# A nanobody against a RelE/ParE family toxin

The target was a RelE/ParE family toxin from a type II toxin-antitoxin system of Cyclobacteriaceae. The site was a largely helical surface bordered by the toxin's N-terminal strand.

Target sequence: MKYSLHFIEEARLDIKEAFQWYDSKLPELGNSFLDSLYKSLEVIERNPYQYQIQLRSIRKAVLKRFPYLVIFTIKGQRVIVLGVIHSSRNPTVWKKRT

Starting nanobody: QVQLVESGGGLVQAGDSLRLSCAASGRTGYISTMGWFRQAPGKERERVASISSLSGRTDYADSVKGRFTISRDNAKRTLYLQMNTLKPEDTAVYYCAANTLLGEDYWGQGTQVTVSS

Structures were modelled and effects on binding were judged from predicted interfaces, with nothing measured. Numbering is sequential along each chain and follows no antibody scheme.

Initially, the nanobody's CDR1 loop met target Asn31 and Leu34, CDR2 reached target Ser4 and the helix from Tyr38 to Glu45, and CDR3 lay among target Ile15, Phe19, Leu34 and their neighbours. Each trial made substitutions in the template, the best nanobody so far.

## The N-terminal edge and the helical face

The first trial made Thr33Arg/Arg57Ser. Thr33 in CDR1 had no consistent partner, while Arg57 in CDR2 rested against target Ser4. The pair was predicted to bind better and became the template. Arg33 only brushed target Ser4, and Ser57 grazed target Lys2 and Tyr3, so the contacts neither explained the gain nor showed which substitution mattered.

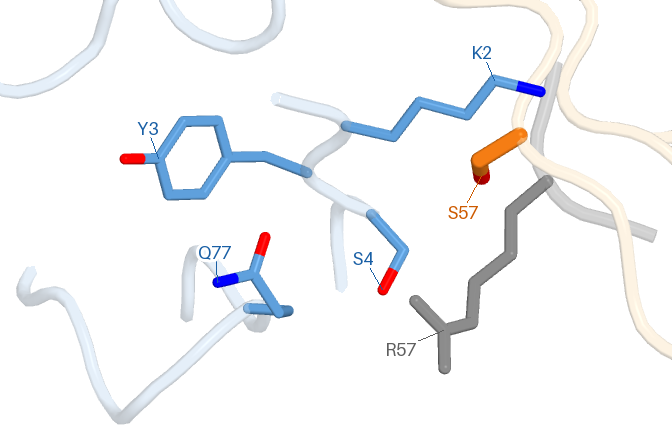
Arg57Ser near target Lys2, Tyr3 and Ser4, with the old side chain gray, the new one orange and target residues blue. Only one of the repeated predictions is pictured each time, with dashes for its possible hydrogen bonds; the text goes by what most predictions agree on, which may be fewer bonds.

Next came Ser55Tyr/Leu101Pro. Ser55 in CDR2 hydrogen-bonded to target Glu45 through both backbone and side chain, and Leu101 in CDR3 lay against target Leu37, Tyr38 and Leu41. The variant scored far below the template and could not be placed reliably. Tyrosine may have crowded a tight polar contact, or proline may have distorted CDR3.

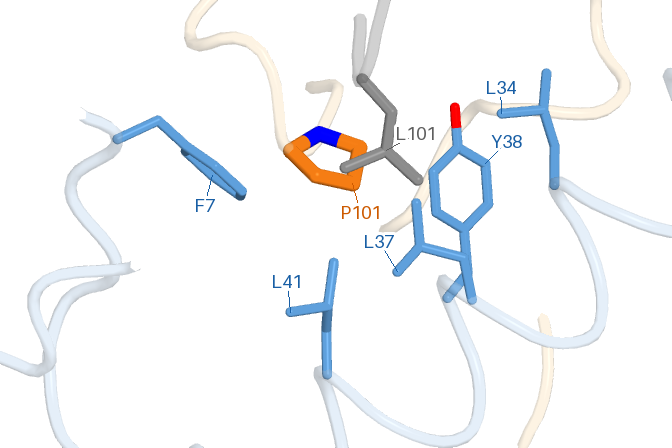
Leu101Pro beside target Leu37, Tyr38 and Leu41.

Leu102Met changed a CDR3 residue touching target Ile15, Phe19 and Leu34. It came out about level in the prediction, and leucine stayed. Methionine kept the first two partners and traded target Leu34 for Lys16, suggesting that this patch accepted either similarly sized hydrophobic side chain.

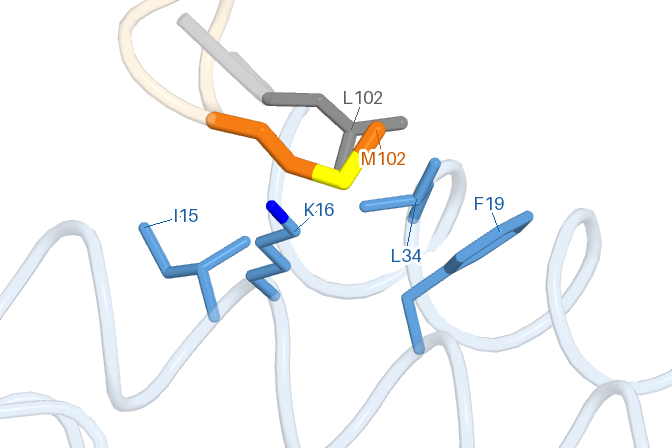
Leu102Met among target Ile15, Lys16, Phe19 and Leu34.

Leu54Ile altered a CDR2 side chain spanning target Leu5, Tyr38, Leu41, Glu42 and Glu45. The result was a poorer predicted binder. Isoleucine lost target Leu5 and Glu45, binder Ser52 lost its hydrogen bond to that glutamate, and binder Leu101 left target Leu41. Branching closer to the backbone probably changed how the loop was seated.

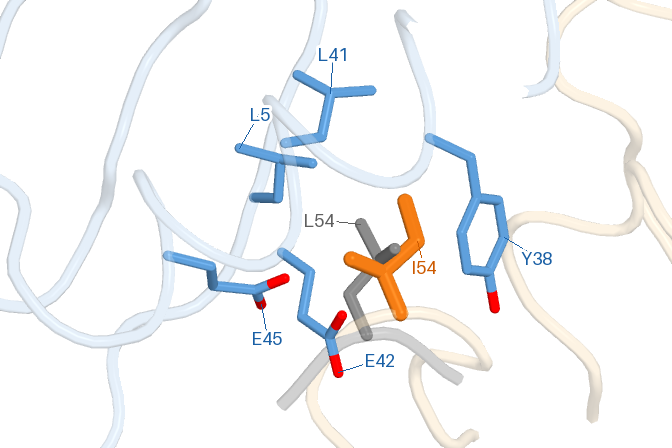
Leu54Ile with target Leu5, Tyr38, Leu41, Glu42 and Glu45.

In CDR1, Tyr30Val replaced a ring that lay along target Asn31, Leu34 and Asp35 and hydrogen-bonded to the Asn31 backbone. This was expected to hurt. Valine retained only target Leu34, and binder Leu101 lost target Leu37. A short, nonpolar side chain presumably could not reach or satisfy the polar partners.

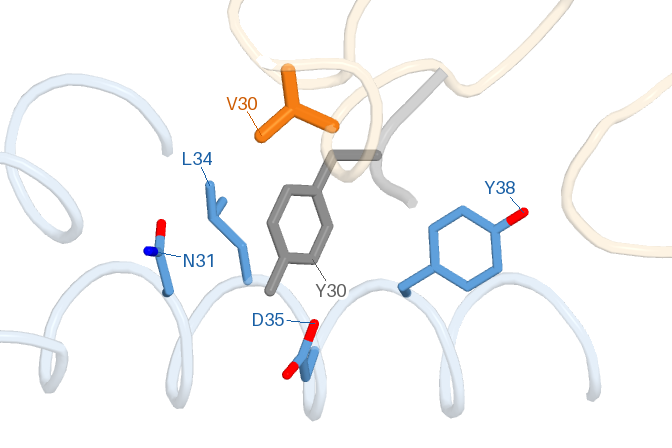
Tyr30Val beside target Asn31, Leu34 and Asp35.

## CDR3 and the surface around target Ile15

Gly103Phe put a side chain at a CDR3 position that had made no lasting contact. It scored above the template and was carried forward. The ring settled against target Phe7, Arg12, Ile15 and Lys16. It likely buried a nonpolar patch formed partly by the arginine and lysine, whose charged tips sit on hydrocarbon stems.

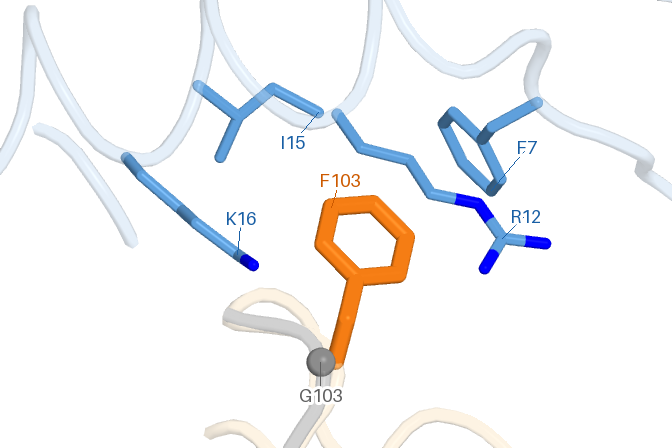
Gly103Phe with target Phe7, Arg12, Ile15 and Lys16.

Phe103Leu then exchanged the ring on that patch for an aliphatic side chain. The variant came out far behind in the prediction. Leucine touched only target Arg12, so hydrophobicity without the ring's reach and flat face was apparently insufficient.

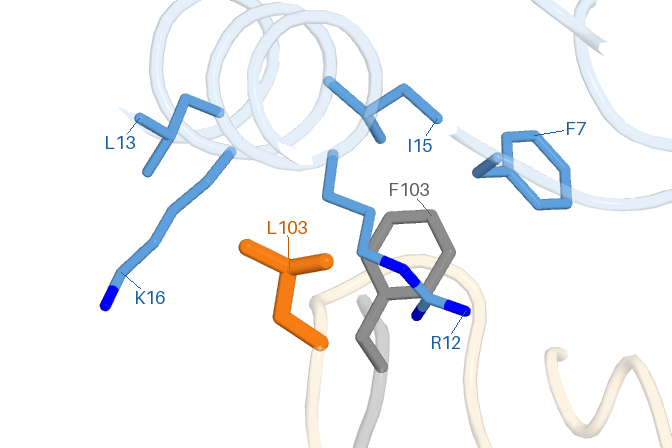
Phe103Leu near target Phe7, Arg12, Ile15 and Lys16.

Ile31Val/Leu102Glu/Phe103Ala followed. Ile31 in CDR1 grazed target Tyr38, Leu102 met target Phe19 and Leu34, and Phe103 covered its patch. Binding was predicted to be much worse, and no dependable pose emerged. Losing the ring and placing a charge against hydrophobic residues were both plausible causes, though the trial could not separate the substitutions.

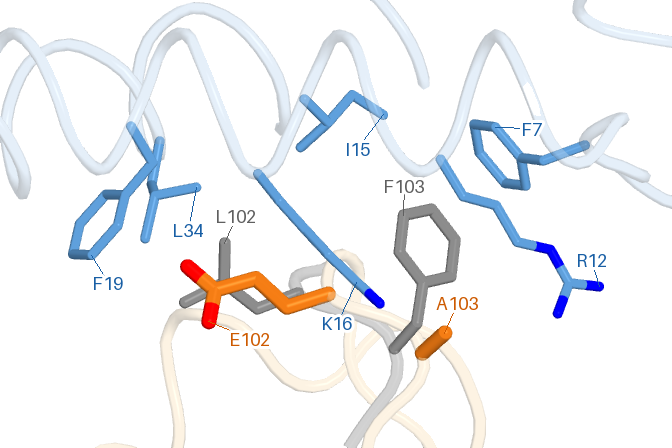
Leu102Glu and Phe103Ala, laid onto the earlier design's pose, near target Phe7, Ile15, Phe19 and Leu34.

## The surfaces around target Glu45 and Phe7

Ser52Asn enlarged a CDR2 residue that hydrogen-bonded to target Glu45. It scored far below the template. Asparagine kept that bond, but binder Ser55 lost a hydrogen bond to the same glutamate and binder Leu54 lost target Leu41. The larger amide seemingly held its partner at its neighbours' expense.

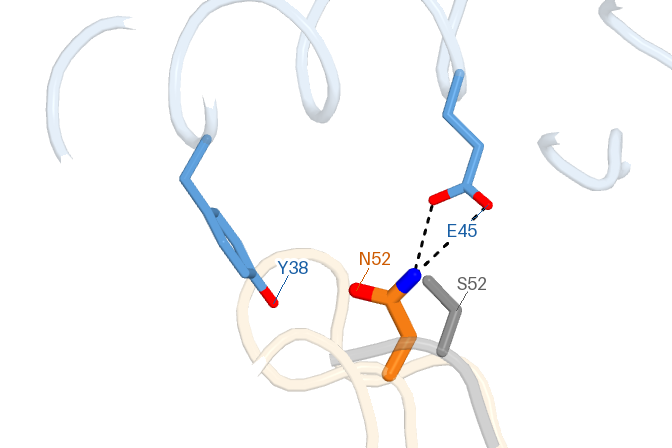
Ser52Asn beside target Tyr38 and Glu45.

Phe103Trp enlarged the ring lying on target Phe7, Arg12, Ile15 and Lys16. This gave a much poorer predicted binder. Tryptophan touched the same residues, leaving the loss unexplained by contacts, although the bulkier indole may have fitted awkwardly.

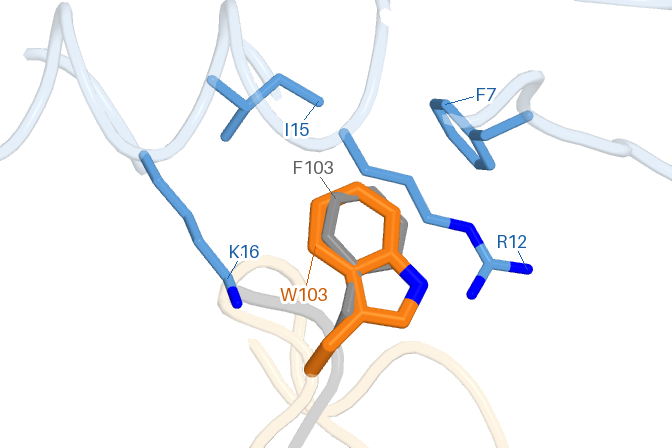
Phe103Trp among target Phe7, Arg12, Ile15 and Lys16.

Leu54Trp replaced the leucine then touching target Tyr38, Leu41, Glu42 and Glu45. The prediction put it behind the template. Tryptophan kept those partners and added target Leu5, which suggested that shape mattered more here than reach.

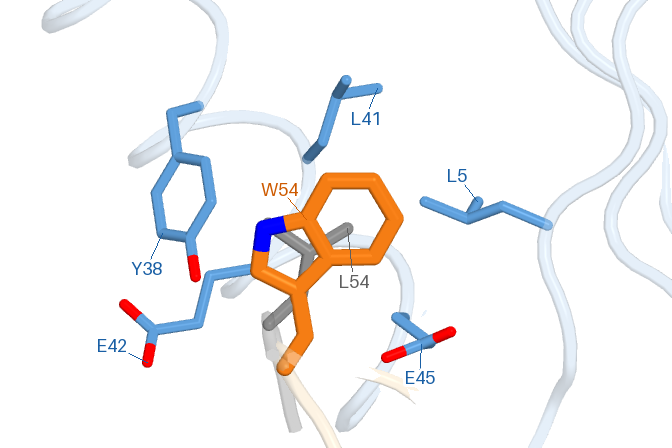
Leu54Trp with target Leu5, Tyr38, Leu41, Glu42 and Glu45.

## The loops around target Tyr38

Gly29Glu/Ser32Ile/Asn99Glu changed CDR1 and CDR3 together. Gly29 skimmed target Tyr38, while Ser32 and Asn99 had no stable partners. The combination scored far above the template and replaced it. Ile32 now leaned on target Tyr38, Glu29 only skimmed that ring, and Glu99 brushed target Arg12. New hydrogen bonds joined binder Tyr30 to target Asp35, and the backbones of binder Ile31 and Leu54 to target Tyr38 and Arg46, respectively. Added hydrophobic cover and charge attraction may have contributed, but no substitution was tested alone.

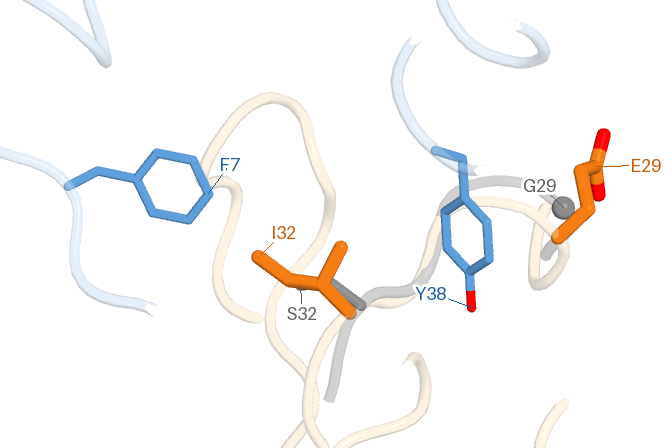
Ser32Ile and Gly29Glu near target Phe7 and Tyr38.

Leu54Ile was tried again on this template, where leucine contacted target Leu5, Tyr38, Leu41, Glu42 and Glu45 and made the backbone bond to Arg46. Once more it was predicted to bind worse. Contacts with target Leu5 and Arg46 disappeared, as did the bond from binder Ser52 to target Glu45, again suggesting that isoleucine unsettled the loop.

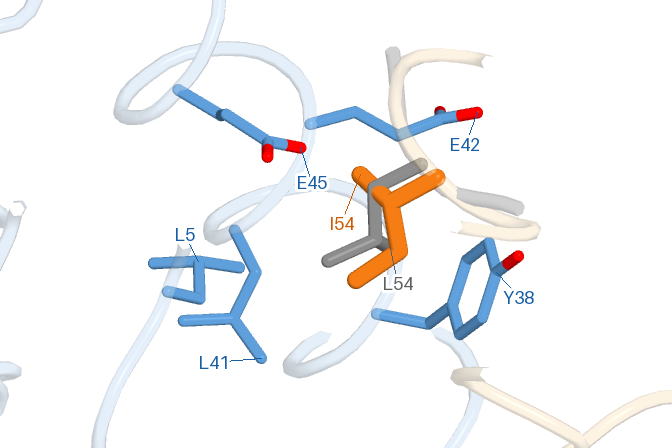
Leu54Ile in the later template, beside target Leu5, Tyr38 and Glu45.

Tyr30His swapped a ring that touched target Leu34 and Asp35 and hydrogen-bonded to Asp35 and the Asn31 backbone. Predicted binding was essentially unchanged, so tyrosine remained. Histidine touched all three and bonded to both the side chain and backbone of target Asp35, while binder Arg27 gained a salt bridge to target Glu28. Given the valine result, a ring able to hydrogen-bond seemed to be the useful feature.

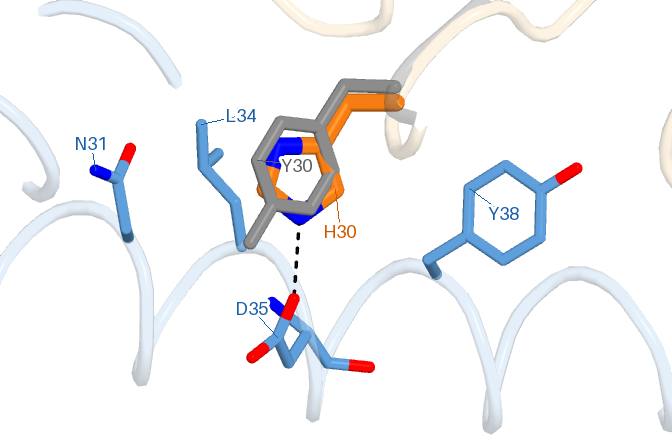
Tyr30His beside target Asn31, Leu34 and Asp35.

Ile31Val/Leu54Ile/Leu101Phe involved all three loops. The Ile31 backbone bonded to target Tyr38, Leu54 bridged target Leu5 and the helix around Leu41, and Leu101 rested on target Leu34, Leu37 and Tyr38. The variant fell far behind in the prediction, with no trustworthy placement. Leu54Ile alone had scored below the template by less, so one or both of the other substitutions probably added to the loss.

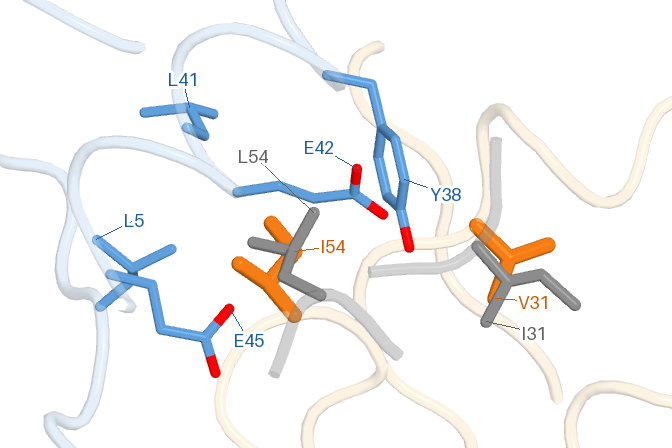
Leu54Ile and Ile31Val with target Leu5, Tyr38, Leu41 and Glu45.

In Ser52Arg/Ser53Asn/Leu101Phe, the outgoing Ser52 bonded to target Glu45, the Ser53 backbone bonded to target Tyr38, and Leu101 held the same hydrophobic contacts. These substitutions were expected to hurt greatly, and the complex's arrangement was uncertain. Crowding in CDR2 was one possible cause. Leu101Phe, shared with the preceding trial but never isolated, was another.

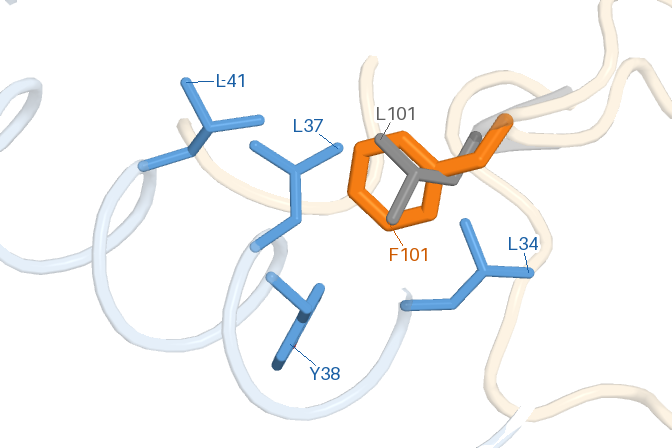
Leu101Phe among target Leu34, Leu37, Tyr38 and Leu41.

## The whole interface

The best design carried Gly29Glu/Ser32Ile/Thr33Arg/Arg57Ser/Asn99Glu/Gly103Phe and was predicted to bind far better than the start. Its interface was confidently modelled, with binder Arg33 hydrogen-bonded to the backbone of target Leu5.

Final nanobody: QVQLVESGGGLVQAGDSLRLSCAASGRTEYIIRMGWFRQAPGKERERVASISSLSGSTDYADSVKGRFTISRDNAKRTLYLQMNTLKPEDTAVYYCAAETLLFEDYWGQGTQVTVSS

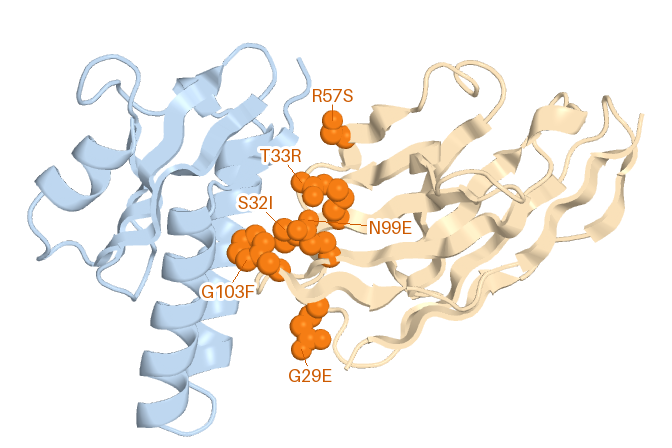
The final complex, with the target pale blue, the binder pale orange and side chains differing from the start as orange spheres.

The predictions favored closely fitted hydrophobic side chains flanked by hydrogen bonds. In CDR3, that meant phenylalanine at 103 against target Phe7, Arg12, Ile15 and Lys16, and leucine or methionine at 102 by target Phe19. Binder Leu101 covered target Leu37 and Tyr38, though its replacements were tested only in combinations.

In CDR2, they favored leucine at 54 and small hydroxyl side chains facing target Glu45, with firmer evidence for Ser52 than Ser55. In CDR1, they favored tyrosine or histidine at 30 beside target Asp35 and, as part of a combination, isoleucine at 32 on target Tyr38.

They argued against leucine or tryptophan at binder position 103, isoleucine or tryptophan at 54, valine at 30, and enlarging Ser52, even with a residue that kept its hydrogen bond.